The target was the jacalin-type lectin domain-containing protein from Dreissena polymorpha.

Target sequence: MISGAGTLYGNNPIHHGLVHFNTTGQNKSMIITGVKLSCGEHLMAIQMQYNNTWGEKYGLCAPDCVYPVTHVDTNEFDSTEWFNRADVSVIDGFPWALTLHTNKRHLPTCGVHSNEPNSARGASLVGIAGYSGCWLDRLQFIWS

Starting minibinder sequence: EVEEVKKYLKEKFGNFTPFKERFLERLIKFAFKKGMPKDEFLSIAEKALKKSSSIPYLAEFILYEIEKKAQ

Co-folded model of the target and the binder:
Amino acid sequence: MISGAGTLYGNNPIHHGLVHFNTTGQNKSMIITGVKLSCGEHLMAIQMQYNNTWGEKYGLCAPDCVYPVTHVDTNEFDSTEWFNRADVSVIDGFPWALTLHTNKRHLPTCGVHSNEPNSARGASLVGIAGYSGCWLDRLQFIWS
Amino acid sequence: EVEEVKKYLKEKFGNFTPFKERFLERLIKFAFKKGMPKDEFLSIAEKALKKSSSIPYLAEFILYEIEKKAQ
Repeated sequence: MISGAGTLYGNNPIHHGLVHFNTTGQNKSMIITGVKLSCGEHLMAIQMQYNNTWGEKYGLCAPDCVYPVTHVDTNEFDSTEWFNRADVSVIDGFPWALTLHTNKRHLPTCGVHSNEPNSARGASLVGIAGYSGCWLDRLQFIWS
Repeated sequence: EVEEVKKYLKEKFGNFTPFKERFLERLIKFAFKKGMPKDEFLSIAEKALKKSSSIPYLAEFILYEIEKKAQ
């Protein structure tokens, strides 16, 4: 069951070249078991793992998106760990810095946060939604 | 030719922050390397920069056109 959608981060105008996504439109019994963040100077792509199966990657829509990915942070966890907080910095109108927190730890930051990042909180993350192309234009966290 | 594009855009839209200028220069070089004509770049840039002052936002339109032509 989805109890609430958080803020839709990002404020540049949407255009037809972007892809809308929502990972929670499937089976509501699926559990997030991991996350993969592709990072360069900022957040380039995000991918969620549901029931130990990797979903679609959002971002990096072309073989050459001008700006390189310098690293990929992959984190997997069992049923005792879940996401309950996301810190987002909107930079130049994009959700380009992200720190995800679980009930046990915070994951490495992707990008560089502004002075006062916005924190989204919930009981447990059940999905993400937004718009993407070569990077993320909009990002929203969906909580149970 | 990169400097000509930068100069024109600065004259029309004002000076850019160092971050935006670095992004812009990288984007112009990339577009020219991919074969985009100067006049096409400028046409796209004028339309995008009226909607958002973000250079990465402009980049999305440039990248879209390059990818579309490659297919």

Every structure and outcome described here was computed, and none was measured.

The first mutant combined F23Y, F30M and E60D. In the starting design, which served as the reference, binder Phe23 lay against target Tyr67, Phe30 against target Asp64 and Val66, and Glu60 hydrogen-bonded to target His15 and Trp135. The mutant ranked far lower. No reliable binding mode emerged, and the loss could not be assigned to one edit.

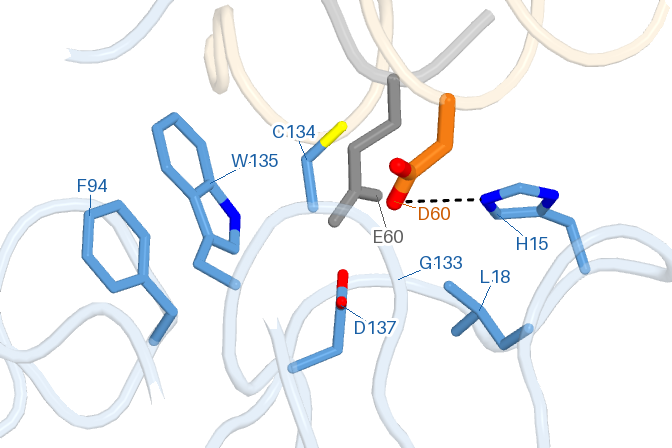
E60D is shown with the old side chain in gray, the new in orange, and target residues, including His15, Trp135 and Asp137, in blue. Dashes in these pictures mark polar contacts in a single prediction; the text counts only contacts that most of the models share.

F19H, F30V and Y57T replaced three binder aromatics. Phe19 had grazed target Asp92 and Trp96, Phe30 had covered target Asp64 and Val66, and Tyr57 had met target Asn12, Pro13 and His15. Predicted affinity was far lower. The binder's placement became uncertain, perhaps because so much ring surface was removed at once.

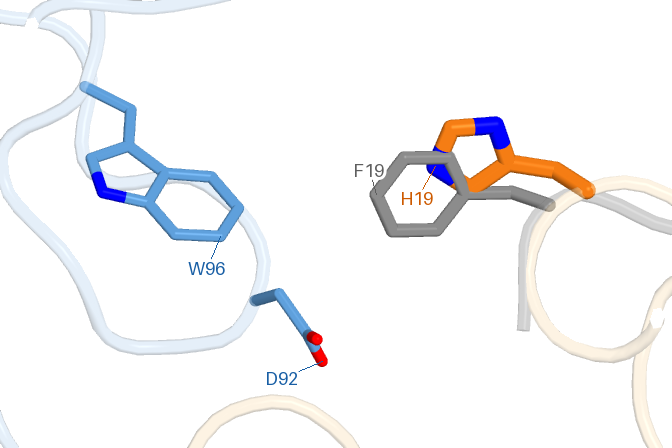
F19H, overlaid on the reference pose, is shown near target Asp92 and Trp96.

R26N and E60H altered the binder arginine resting on target Val66 and the glutamate bonded to target His15 and Trp135. The pair was predicted to be strongly deleterious. Without a dependable model of the complex, the cause remained open.

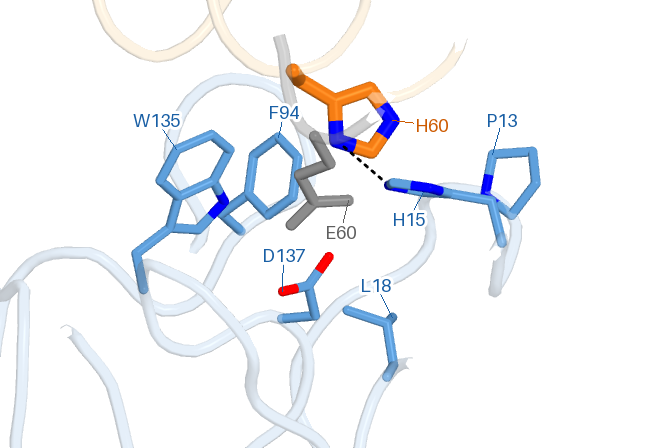
E60H is shown among target His15, Phe94, Trp135 and Asp137.

R26E alone reversed the charge of the binder side chain on target Val66. This mutant ranked lower and could not be placed with confidence. In this background, the long arginine may have helped to seat helix 2.

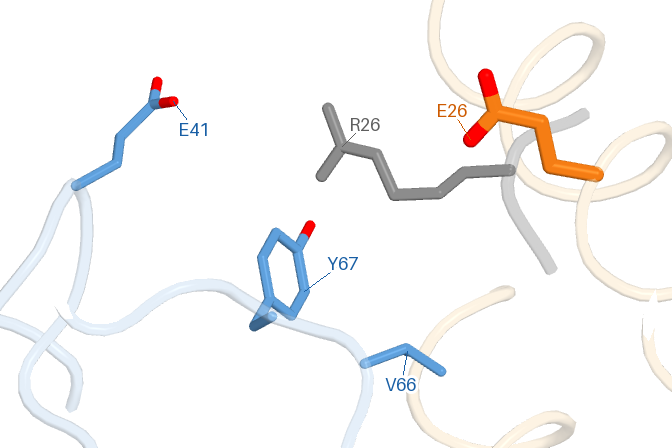
R26E is shown beside target Glu41, Val66 and Tyr67.

The next mutant carried V5A, N15G and R26N. Of the three original binder residues, only Arg26 had a steady partner, target Val66. Binding was predicted to be much weaker, with no well-defined complex. R26N was now common to two large losses, which made it a suspect, although it had not been isolated.

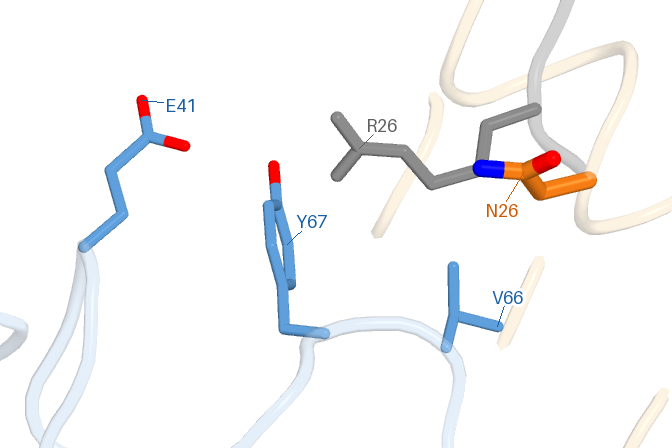
R26N is shown with target Glu41, Val66 and Tyr67.

F23V shrank the binder residue on target Tyr67, while A59Y enlarged the one on target Trp135. Predicted affinity was lower, and the pose was unresolved. Lost aromatic contact or crowding against the tryptophan could each have contributed.

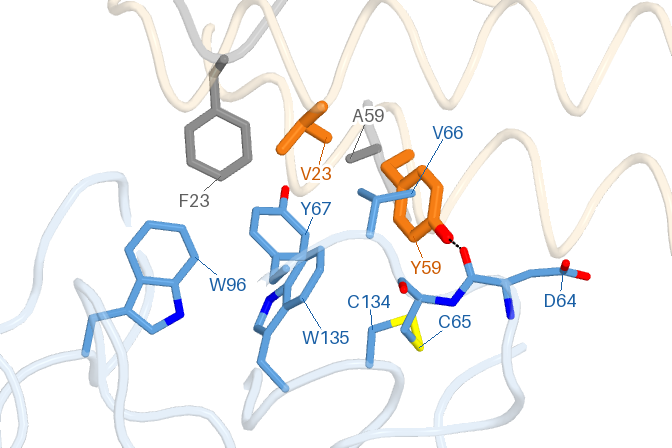
A59Y and F23V are shown near target Val66, Tyr67, Trp96 and Trp135.

F23R exchanged the binder ring on target Tyr67 for a long, positively charged side chain. The mutant ranked higher and became the reference. Arg23 formed a salt bridge with target Glu41 and a hydrogen bond with target His42, lay against target Tyr67 and Trp96, and made a backbone hydrogen bond to that tyrosine. Binder Phe19 and Leu27 also settled onto target Trp96 and Val66, respectively. Arginine probably suited this site because it could preserve packing against aromatic rings while reaching polar partners.

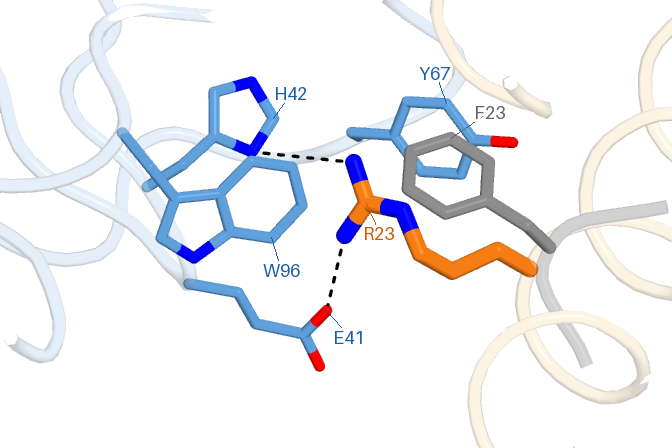
F23R is shown among target Glu41, His42, Tyr67 and Trp96.

R22K kept the charge of a binder residue that formed another salt bridge with target Glu41. The edit was predicted to be deleterious. Lys22 held no lasting contact, and binder Phe19 left target Trp96. Positive charge was apparently insufficient without arginine's reach and broad guanidinium group.

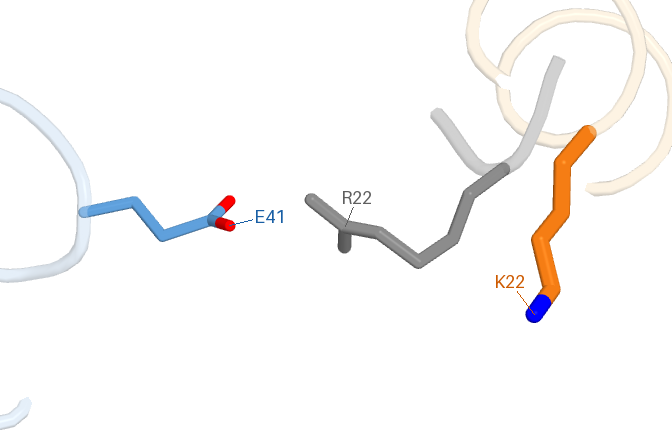
R22K is shown with target Glu41.

R26E was then paired with E67R. In the reference, binder Arg26 hydrogen-bonded to the backbone of target Val66 and lay along target Val66, Tyr67 and Pro68, while binder Glu67 had no steady partner. The mutant was predicted to bind more tightly, and both edits were carried forward. Glu26 rested on target Tyr67, and binder Arg67 only brushed target Gly17 and Cys61, contacts that hardly explained the gain. Since R26E alone had ranked lower earlier, its effect may have been altered by Arg23 or outweighed by E67R.

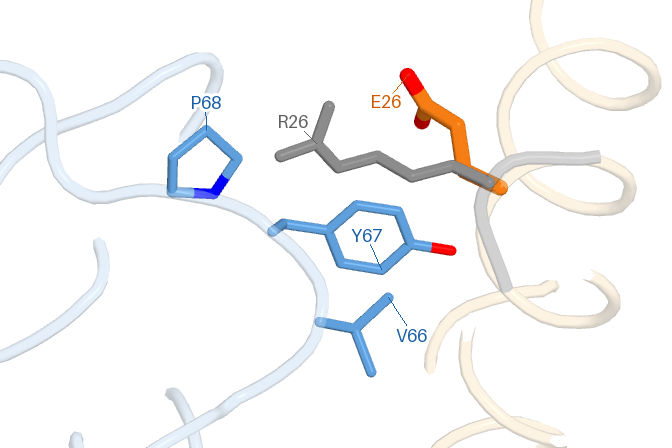
R26E is shown alongside target Val66, Tyr67 and Pro68.

E26W, L63F and Y64E came together. Binder Glu26 had touched target Tyr67, Leu63 had met target Val66, Cys134 and Trp135, and Tyr64 had covered the target loop from His15 to Gly17, hydrogen-bonding to His16. Predicted affinity was much lower. Trp26 and Phe63 both contacted target Val66, Glu64 scarcely reached target His16, and binder Arg23 lost its hold on target Tyr67. The added bulk may have displaced helix 2, while glutamate probably could not replace the tyrosine ring.

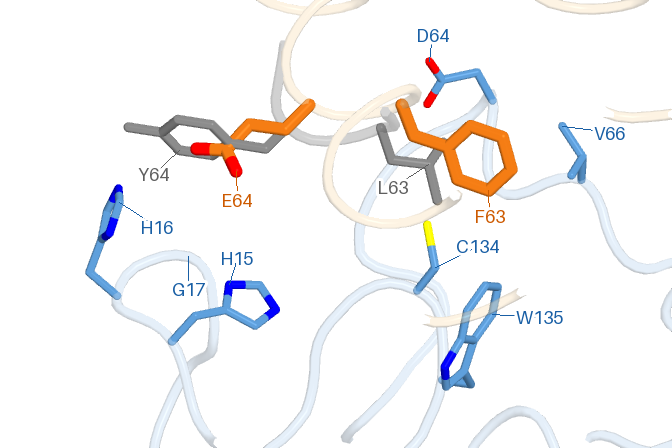
L63F and Y64E are shown near target His15, His16, Val66 and Trp135.

K47E reversed a charge on binder helix 3, at a position with no persistent target contact. It was predicted to be roughly neutral and was not retained. Glu47 likewise found no partner, the likely reason for the indifference.

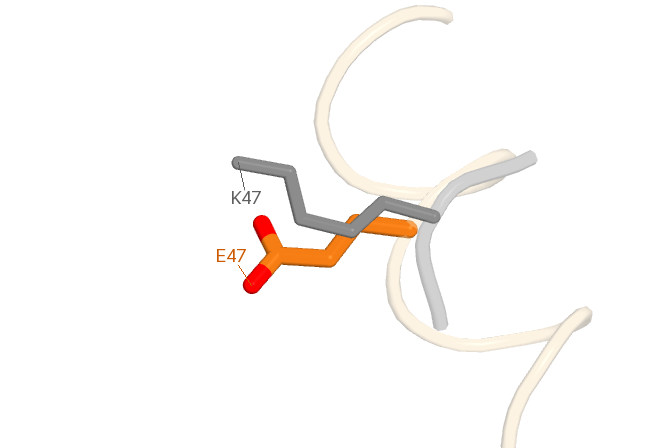
K47E is shown with no target residue close enough to draw.

Y57M replaced the binder ring lying on target Asn12 and Pro13. This mutant ranked lower. Met57 kept both partners and added target Phe94, so the contacts did not explain the decline. A rigid ring may have fitted better than a flexible chain.

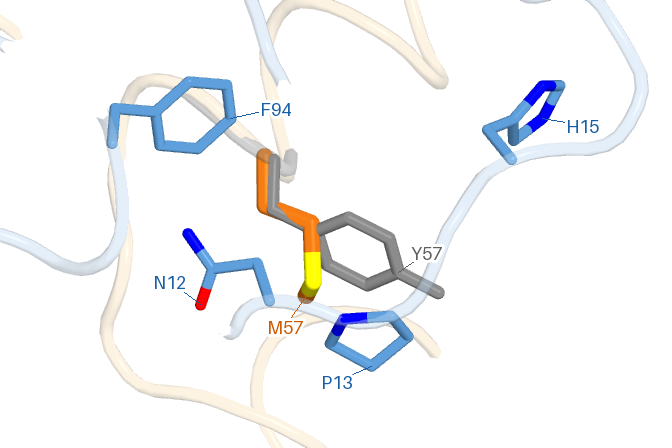
Y57M is shown with target Asn12, Pro13, His15 and Phe94.

I55V, P56L and L63V all fell in binder helix 4. Ile55 had made a backbone hydrogen bond to target Asp92, Pro56 had touched target Asp92, Phe94 and Trp135, and Leu63 had met target Val66, Cys134 and Trp135. Predicted affinity was higher, and this mutant became the reference. Leu56 nestled among target His42, Tyr67, Phe94, Trp96 and Trp135, whereas Val55 made only glancing contact and Val63 kept just target Cys134. Better filling of the aromatic pocket was the likely benefit, though this comparison did not separate the edits.

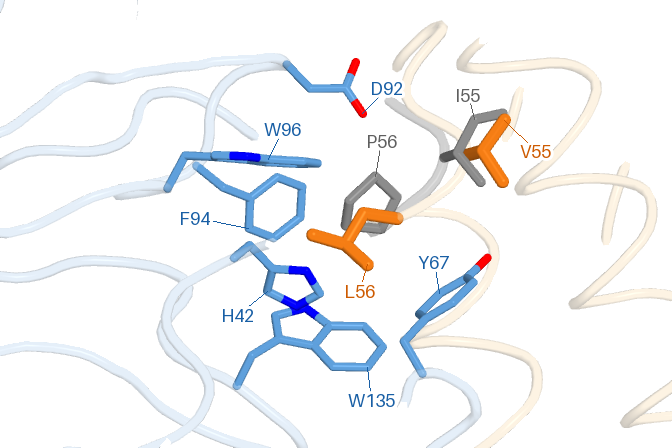
P56L and I55V are shown among target His42, Tyr67, Asp92, Phe94, Trp96 and Trp135.

R23K, L27Y and F61N changed the binder arginine spanning target Glu41, His42, Tyr67 and Trp96, the leucine on target Val66, and the phenylalanine on target His15. The mutant was predicted to bind far more weakly. Lys23 kept only the salt bridge, Tyr27 met target Tyr67, and Asn61 made little contact with target His15. The thinner network at position 23 and the lost nonpolar packing could both have mattered.

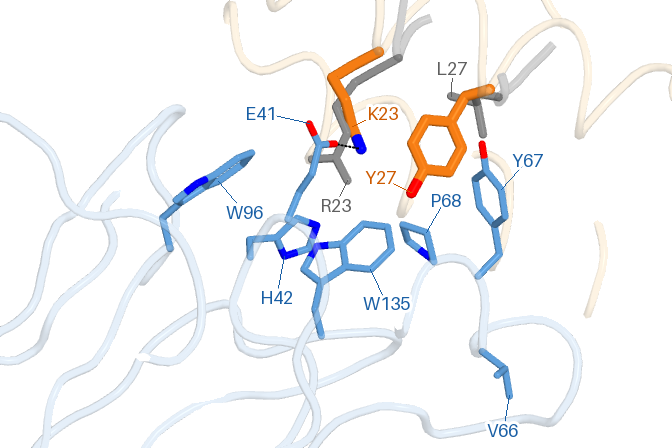
R23K and L27Y are shown near target Glu41, His42, Val66, Tyr67 and Trp96.

S53G altered a binder loop residue without a steady partner, and L56P restored proline in the target's aromatic pocket. The pair ranked lower. Gly53 remained free, while Pro56 touched target Phe94, Trp96 and Trp135 but fell short of His42 and Tyr67. This supported a role for leucine's reach, although glycine might also have loosened the loop.

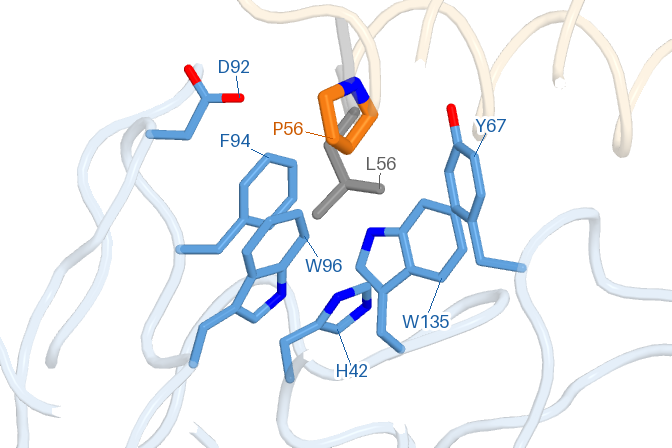
L56P is shown with target His42, Tyr67, Phe94, Trp96 and Trp135.

E60R replaced a binder glutamate that hydrogen-bonded to target Trp135 but sat near the like charge of target Asp137. Predicted affinity was essentially unchanged, and the reference stood. Arg60 formed a salt bridge with that aspartate and lay against target His15, Leu18 and Trp135. The lost hydrogen bond and the cost of desolvating the ion pair may have offset these gains.

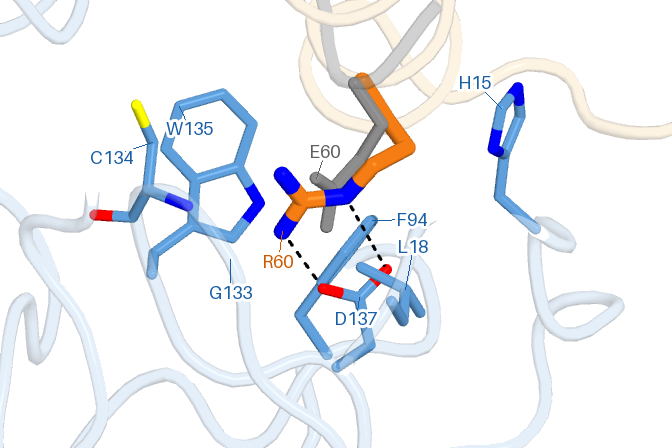
E60R is shown among target His15, Leu18, Trp135 and Asp137.

The best design carried F23R, R26E, I55V, P56L, L63V and E67R. It ranked far higher than the start, and its interface was predicted with confidence.

Final sequence: EVEEVKKYLKEKFGNFTPFKERRLEELIKFAFKKGMPKDEFLSIAEKALKKSSSVLYLAEFIVYEIRKKAQ

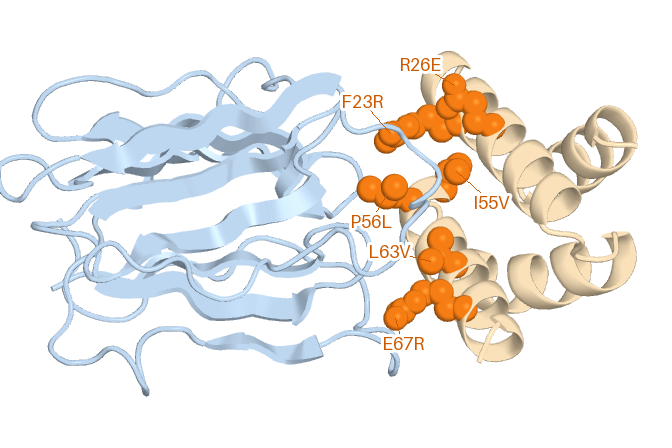
The final complex is shown with the target in pale blue, the binder in pale orange, and side chains that differ from the start as orange spheres.

Overall, the predictions favored arginines at binder positions 22 and 23, both paired with target Glu41 and the latter also engaging target His42, Tyr67 and Trp96. They appeared to favor leucine over proline at binder position 56, in the target's aromatic pocket, and preferred tyrosine to methionine at 57. Binder Phe30, Phe61 and Tyr64 supplied rings for the target loops around Val66 and His15, although these were replaced only alongside other edits. Binder Glu26 and Arg67 were favored as a pair, with Arg67 finally hydrogen-bonding to the backbone of target Cys61, and position 60 accepted either glutamate or arginine. The predictions argued against lysine at binder position 22 and, less certainly, against lysine at 23, stripping aromatic rings from the interface, or adding bulky ones at 26, 27, 59 and 63.